Redesigning a nanobody against a DUF3224 domain-containing protein

The target is a DUF3224 domain-containing protein from Actinomycetota.

Target sequence: MGSGTMTTLEWQETTWDGRPAADVAAPKMTVAADTATVAGEIEGEVADRWLMTYAADGTARFVGLSTVTGTVAGRTGTFVLRHTGRYDAEGLHTDFTVVAGSGTGELAGIGGDGGLAHTGIEGEPTRYTFDPRFT

Starting nanobody, numbered sequentially along the chain: QVQLQESGGGLVQPGGSLRLSCAASGSVLFIQGMGWYRQAPGKQREQVATIYRNGDTKYADSVKGRFTISRDNAKNTVYLQMNSLKPEDTAVYYCNAVVWRSPNRFEDSWGQGTQVTVSS

Computed backbone of the complex, before any changes:
């Protein structure tokens, strides 16, 4: 099991009826896209697509898919992650798994699971854990 | 956007007390934490006290037992009660809010700062 950090580069978010999410108060449902760089167990870049639901009480739940381009354990290629996550009073929490059969190049056959948690402590980077498995 | 407005700074003698306030406005629903940092001349900004949405608190060792952070959720305001003040507490005190932004990120918002001076 390894770990690393993630740095988000861009975030764009729109309600399901097409309005910029920043113009609409919770409760709301949105679609979002972002890109990020990742370091550590994974060295590379991700592109994410999210479906978000925000509650009026300041909590949220979301699911997503990520395309990862980069290197894991010296193997270079691409793969897809599937995410389920939430935000609440305890902070941010996400679980993810590698989509079976999504690996390319030297990452053909990659599997594994991981997670991301962040309590909102100031100045700390966003951290993930990842336990890759190779066939 | 979250905007932060500090108040309550001033000049006080050693052993005295002050109470700082920080009111948040704007997109406050997703604030995960609010608190205070301080910066003395020639030093880096340091964390002083933070209160999180779940009620947990965090204090710098140098202020533990003397400073108390509290929150009024109805007003989106945090307070720093500073007792037993010492000359080394002299600094500009900045309010900070940590706001949830995306599945991968929190973002900081900062107030303009309020001066606290402890001298005889």
């Amino acid at each position: 099991m390894g770990s690393g950090t993630m740095t988000t580069l861009e975030w764009q978010e729109t309600t399901w009826d097409g309005r910029p999410a920043a113009d609409v108060a919770a409760p709301k449902m949105t679609v979002a896209a972002d890109t990020a760089t990742v370091a550590g167990e994974i060295e590379g870049e991700v592109a994410d697509r999210w479906l978000m639901t925000y509650a009026a009480d300041g909590t949220a739940r979301f699911v997503g898919l990520s395309t990862v381009t980069g290197t894991v354990a010296g193997r270079t290629g691409t793969f897809v992650l599937r995410h389920t996550g939430r935000y609440d009073a305890e902070g941010l929490h996400t679980d993810f798994t590698v989509v079976a059969g999504s690996g390319t190049g030297e990452l053909a056959g990659i599997g594994g699971d991981g997670g991301l948690a962040h309590t909102g402590i100031e100045g700390e980077p966003t951290r993930y854990t990842f336990d890759p498995r190779f066939t | 956007q979250v905007q932060l407005q500090e108040s309550g700074g001033g000049l006080v003698q050693p052993g005295g007390s002050l109470r700082l306030s920080c009111a948040a406005s704007g997109s406050v629903l997703f604030i995960q934490g609010m608190g205070w940092y301080r910066q003395a001349p020639g030093k880096q900004r340091e964390q002083v006290a933070t209160i999180y949405r779940n009620g947990d608190t965090k204090y710098a060792d140098s202020v533990k037992g003397r400073f108390t952070i509290s929150r009024d959720n109805a007003k989106n305001t945090v307070y720093l009660q500073m007792n037993s003040l010492k000359p080394e507490d002299t600094a500009v005190y900045y309010c900070n809010a940590v706001v949830w932004r995306s599945p991968n990120r929190f973002e900081d918002s900062w107030g303009q700062g309020t001066q606290v001076t402890v001298s005889s």

Every structure here, like every gain, loss or tie in binding, is computed rather than measured.

The starting nanobody is our first reference. Its Leu29, in CDR1, rests on target Gly58, while Pro103, in CDR3, nestles among target Trp11, Trp50, Met52 and Phe62. Will Leu29Val/Pro103Trp let the binder engage the target more strongly?

Prediction: No, less strongly. Trp103 keeps the aromatic neighbours and reaches target Leu92, Leu116, His118 and Thr126, but the binder shifts. Val29 makes little contact, and binder Gln32 loses its hydrogen bond to target Tyr87. Tryptophan may be too bulky here, though either substitution could be responsible.

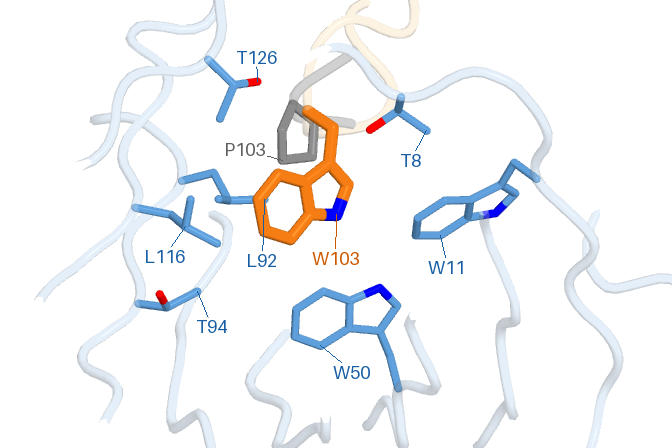
Pro103Trp near target Trp11, Trp50 and Leu116, with the old binder overlaid on the new pose, the old side chain gray, the new one orange and target residues blue. Each close-up shows one of several predicted models, with close polar atoms joined by dashes; the description keeps to bonds found in a majority of the models.

Binder Arg53, in CDR2, hydrogen bonds to target Tyr87 and the backbone of target Asp57 and Gly58. Up, down or flat: how does Arg53Trp affect modelled binding?

Prediction: Down, by a lot. Tryptophan lies against target Ala89 and Glu90, bonding to the Ala89 backbone, and binder Asn54 loses its hold on Glu90. A rigid ring probably cannot replace arginine's flexible reach to polar groups.

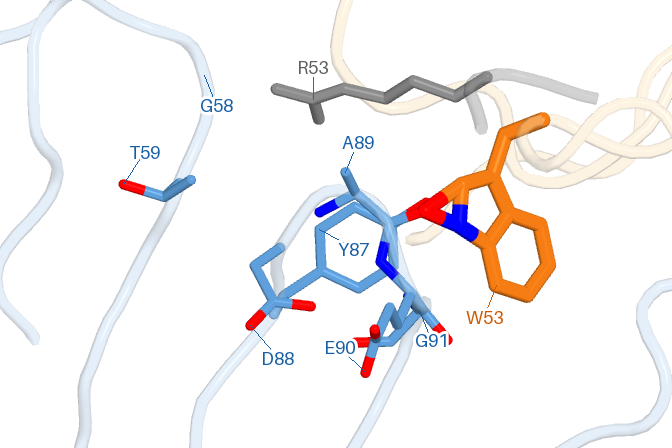
Arg53Trp beside target Gly58, Tyr87, Ala89 and Glu90.

Next door, binder Tyr52 leans on target Ile121 and hydrogen bonds to target Glu122. Is binding lost with Tyr52Asn?

Prediction: No, it's gained, and this design becomes the reference. Asn52 only grazes target Thr119, while binder Leu29 picks up target Thr59, Asp88 and Ala89. Removing the large ring may let the binder settle more comfortably, even at the cost of hydrogen bonds.

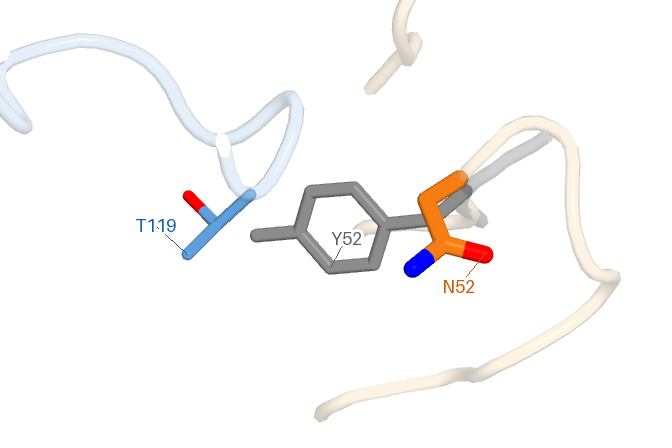
Tyr52Asn near target Thr119, with the old binder overlaid on the new pose.

Binder Leu29 now touches target Gly58, Thr59, Asp88 and Ala89, and Ser102, in CDR3, sits against target Trp11. Is Leu29Ser/Ser102Asn something I should expect to regret ordering?

Prediction: Not really; binding is about the same, and the reference stays. Ser29 keeps only target Gly58, and Asn102 still meets target Trp11. The leucine's extra packing seems to be worth little, unless the substitutions offset each other.

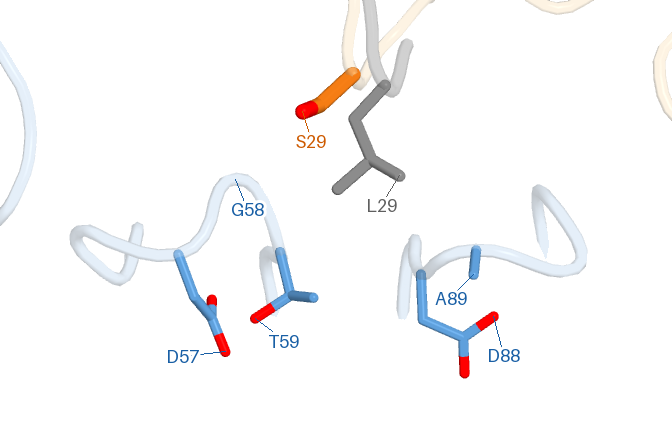
Leu29Ser beside target Gly58, Thr59, Asp88 and Ala89.

Along CDR3 from Ser102 and its partner, target Trp11, binder Phe106 lies against target Leu92 and His118. Real talk: is Ser102Leu/Phe106Leu bad news for binding?

Prediction: Yes, binding suffers badly. The nanobody docks differently, with Leu102 on target Trp11, Tyr87 and Leu92, and Leu106 over by target Glu122. Leu102 may compete for the hydrophobic surface that the phenylalanine occupied, but the pair cannot separate that from the loss of the ring.

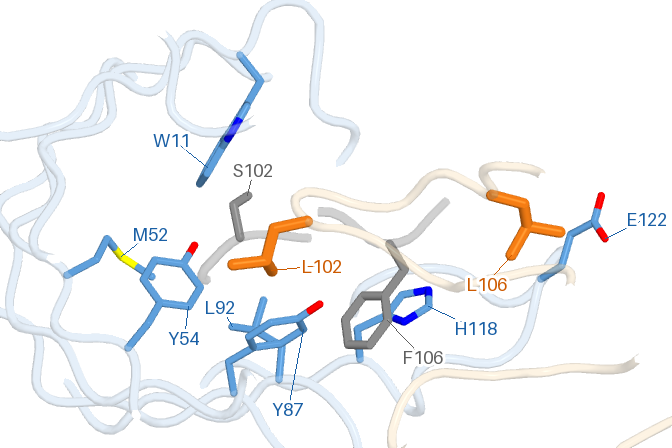
Ser102Leu/Phe106Leu with target Trp11, Tyr87, Leu92, His118 and Glu122.

In CDR3, binder Asn104 touches target Met6 and hydrogen bonds to target Asp34, Asp48 and, through the backbone, Thr126. Binder Leu29 still lies across target Gly58 and its surroundings. Which direction does binding move with Leu29Ser/Asn104Asp?

Prediction: Nowhere; it stays roughly flat, so the reference holds. Ser29 again keeps only target Gly58. Asp104 puts a negative charge near both target aspartates, which ought to be unfavorable. Its new backbone bond to target Thr8 may compensate, or the asparagine's side-chain bonds may have been worth little.

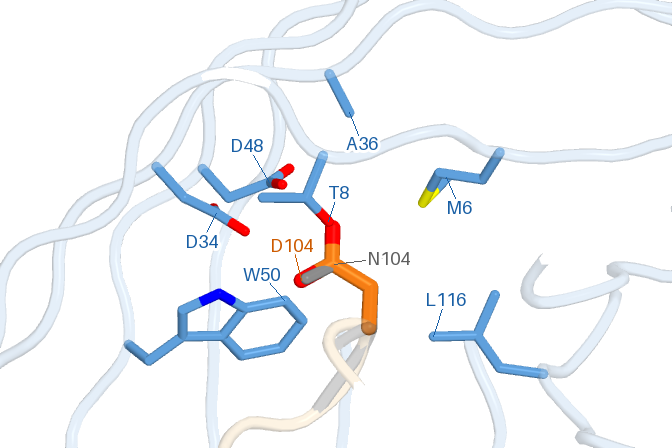
Asn104Asp among target Met6, Thr8, Asp34 and Asp48.

Binder Gly33, in CDR1, and Asn52, in CDR2, just brush target Gly120 and Thr119, respectively. Will Gly33Ile/Asn52Val give a stronger modelled grip on the target?

Prediction: No, a far weaker one. Val52 presses on target Ile121, Ile33 skims the same residue, and the binder shifts, rearranging its CDR1 contacts. There may be too little room for branched side chains against this target loop, though neither substitution is tested alone.

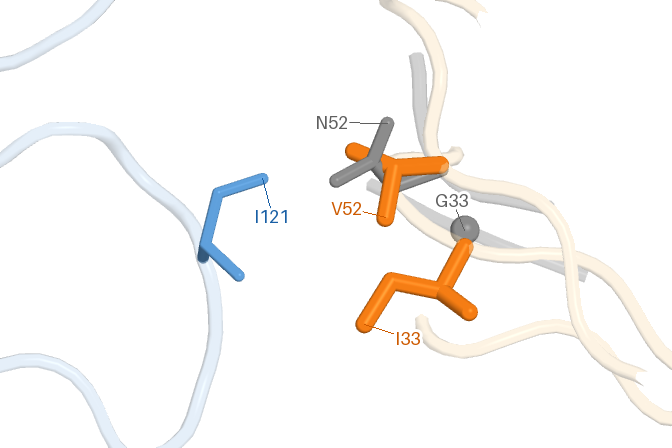
Gly33Ile/Asn52Val near target Ile121, with the old binder overlaid on the new pose.

Binder Asn104 bonds to target Asp34 and Asp48, while Asp108, also in CDR3, sits against the similarly charged target Glu122. Does Asn104Gly/Asp108Gly send binding up, down or leave it flat?

Prediction: Up, and both substitutions join the reference. Gly104 keeps just the backbone bond to target Thr126. Gly108 hardly reaches target Glu122, which now accepts a hydrogen bond from binder Asn96. Relief of charge repulsion is a plausible reason, although glycine's backbone freedom at 104 could also contribute.

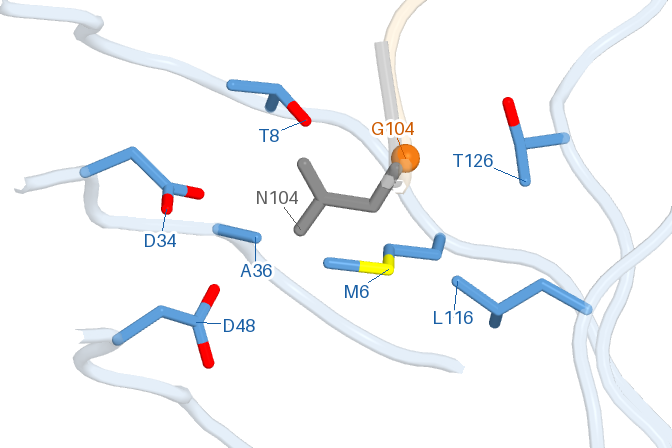
Asn104Gly with target Met6, Asp34, Asp48 and Thr126.

Back in CDR1, binder Leu29 still contacts target Gly58, Thr59, Asp88 and Ala89. Does Leu29Ala cost any binding?

Prediction: No, it's essentially preserved, and the reference keeps its leucine. Ala29 touches only target Gly58. This single substitution supports what the serine designs suggest: a large side chain at 29 seems dispensable, however well connected it looks.

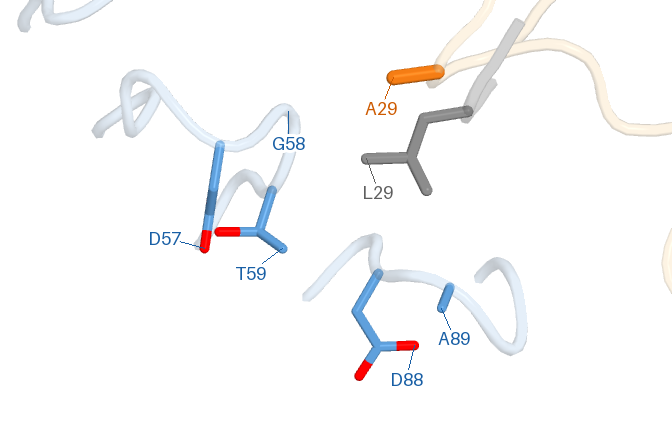
Leu29Ala beside target Gly58, Thr59, Asp88 and Ala89.

Binder Gly33 lies just within reach of target Gly120, and binder Ser102 rests on target Trp11. Going by the computation, would I regret ordering Gly33Gln/Ser102Ile?

Prediction: Probably; binding gets much worse. No reliable docked arrangement emerges, so contacts cannot explain the result. Both designs that enlarge Gly33 fare badly, hinting at a need for space there, but each carries another substitution.

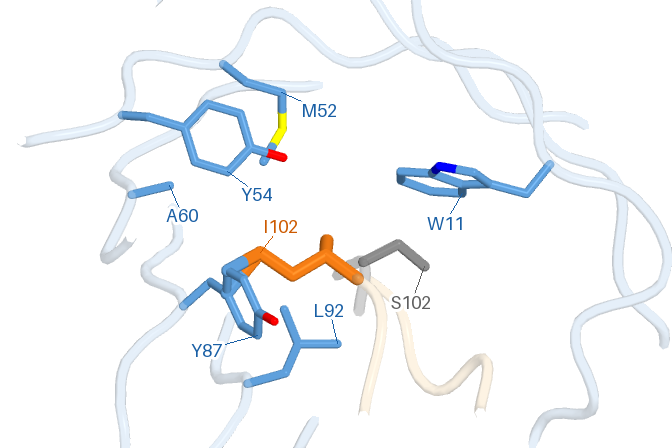
Ser102Ile with target Trp11, Met52, Tyr87 and Leu92.

Binder Gln32, in CDR1, hydrogen bonds to target Tyr87 and the target His118 backbone, and lies against target Gly120. Binder Ser102 remains on target Trp11. Frankly, is Gln32Asn/Ser102Thr bad news for binding?

Prediction: Yes, binding falls sharply. Both new residues keep the old contacts, while binder Arg53 slips off target Glu90 and binder Arg105 off target Thr8. Those changes hardly explain so large a drop. The shorter amide might strain to reach its partners, or threonine's branch next to the backbone might disturb CDR3.

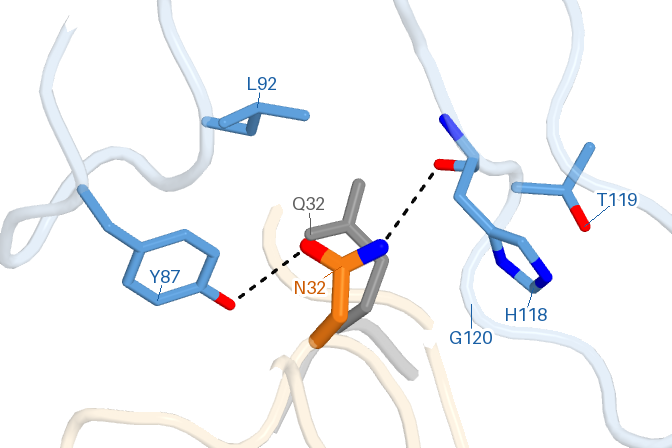
Gln32Asn between target Tyr87, His118 and Gly120.

Binder Phe30, in CDR1, sits on target Gly58 and Tyr87, while binder Ser102 still meets target Trp11. Which way does binding move with Phe30Leu/Ser102Gly?

Prediction: Upward, making this the new reference. Leu30 keeps the ring's partners and adds target Thr59, Gly102 nearly lets go of target Trp11, and binder Trp100 and Phe106 gain target Met52 and Tyr87, respectively. Smaller residues may let those aromatic side chains seat better, but the credit belongs to the pair.

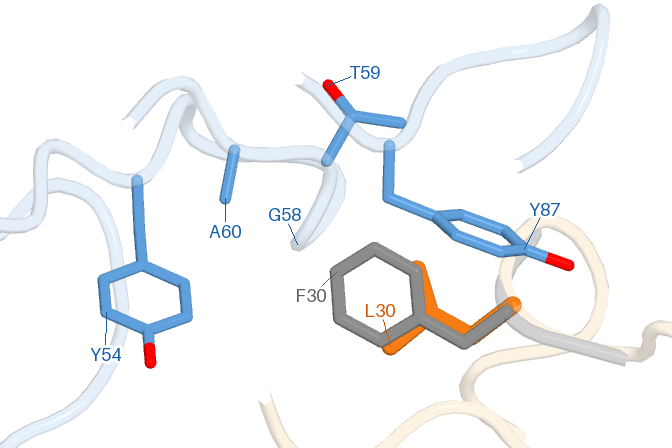
Phe30Leu beside target Gly58, Thr59 and Tyr87.

Binder Phe106 now fits against target Tyr87, Leu92 and His118. Will Phe106Ile let the nanobody hold the target more strongly?

Prediction: No, far less strongly. Ile106 retains only target His118, and binder Gln32 loses its bond to target Tyr87. Together with the earlier design containing Leu106, this suggests that hydrophobicity alone is insufficient and that the site favors a broad, flat ring.

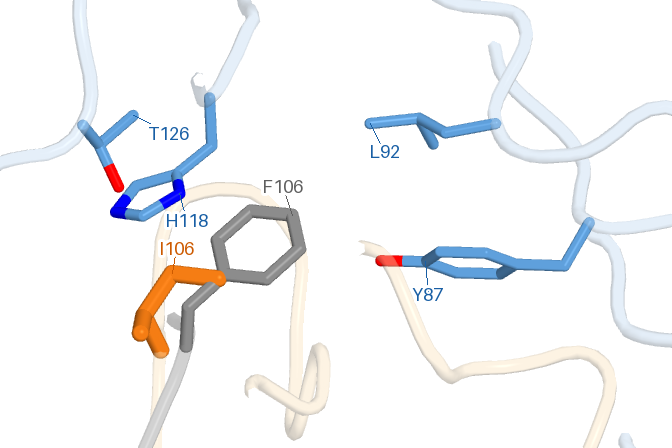
Phe106Ile with target Tyr87, Leu92 and His118.

Binder Asn52 and Gly102 make only glancing contact with target Thr119 and Trp11, respectively. Up, down or flat: what does Asn52Ser/Gly102Arg do to binding?

Prediction: Flat, so neither is carried forward. Ser52 stays at the fringe of target Thr119. Arg102 lies on target Trp11, while binder Arg105 loses target Trp11 and Thr8, so one arginine may simply stand in for another. Size alone therefore seems unlikely to explain the earlier losses involving position 102.

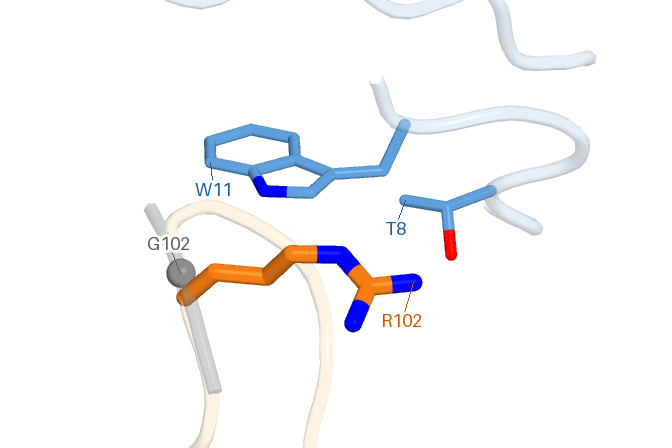
Gly102Arg near target Thr8 and Trp11.

Binder Lys58, in CDR2, runs alongside target Ile121. Is any binding lost with Lys58Arg?

Prediction: No, it's about the same, and the reference is unchanged. Arg58 keeps that contact and adds a salt bridge to target Glu124. Pairing charges costs them some of their contact with water, which may cancel the benefit here.

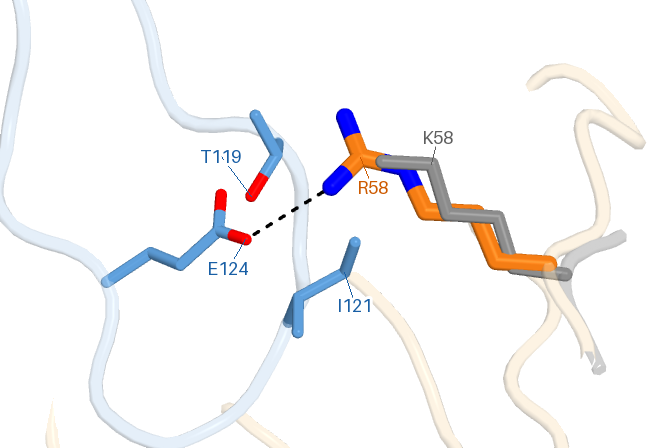
Lys58Arg with target Thr119, Ile121 and Glu124.

Binder Arg53 now hydrogen bonds to target Tyr87 and the target Ala89 backbone, while Trp100, in CDR3, covers target Met52, Ala60, Phe62 and Tyr87. Is Arg53Ser/Trp100Arg an order I'd expect to regret?

Prediction: Probably; binding gets far worse. Ser53 turns to target Glu90, Arg100 keeps only target Tyr87, and binder Gln32 and Phe106 lose their links to that tyrosine. A charged group is probably a poor match for this hydrophobic patch, though removing Arg53 could be costly too.

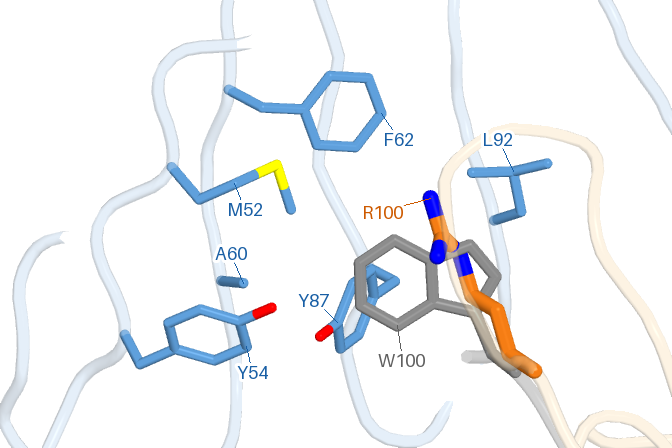
Trp100Arg against target Met52, Ala60, Phe62 and Tyr87.

The best design overall carries Phe30Leu/Tyr52Asn/Ser102Gly/Asn104Gly/Asp108Gly. It is predicted to bind far better than the starting nanobody, with a confidently modelled interface.

Final sequence: QVQLQESGGGLVQPGGSLRLSCAASGSVLLIQGMGWYRQAPGKQREQVATINRNGDTKYADSVKGRFTISRDNAKNTVYLQMNSLKPEDTAVYYCNAVVWRGPGRFEGSWGQGTQVTVSS

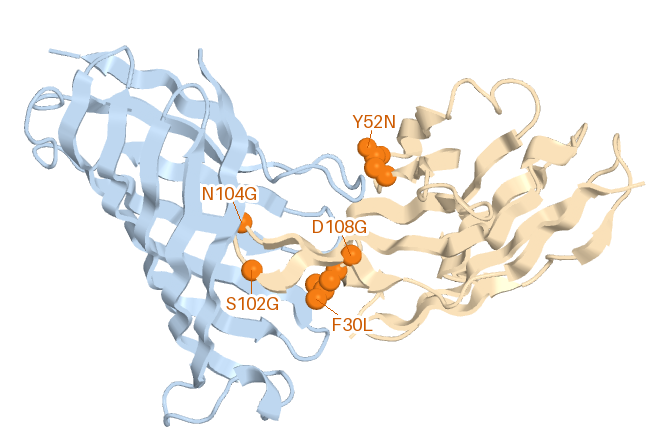
The final complex, with the target pale blue, the binder pale orange and side chains that differ from the start as orange spheres.

What does this target want? The predictions favor a binder that covers its hydrophobic strands with rings: Trp100 on target Met52, Ala60, Phe62 and Tyr87, compact Pro103 by target Trp11 and Trp50, and Phe106 on target Tyr87, Leu92 and His118. They also favor long polar side chains, Gln32 and Arg53, bonding to target Tyr87 and nearby backbone, with Leu30 packed alongside. Single substitutions support Arg53 and Phe106, while the case for the others rests on paired changes and contacts.

Around that core, the predictions favor making room, since every retained substitution shrinks a side chain. That means a small polar residue at binder position 52, glycine at 33, 102 and 104, and no negative charge at 108 facing target Glu122. Binder position 29 tolerates smaller residues, and 58 takes lysine or arginine. The computed losses argue against crowding the target loop from Thr119 to Glu122, putting tryptophan at binder position 53 or 103, giving up the aromatic rings at 100 and 106 and, more tentatively, placing leucine, isoleucine or threonine at 102.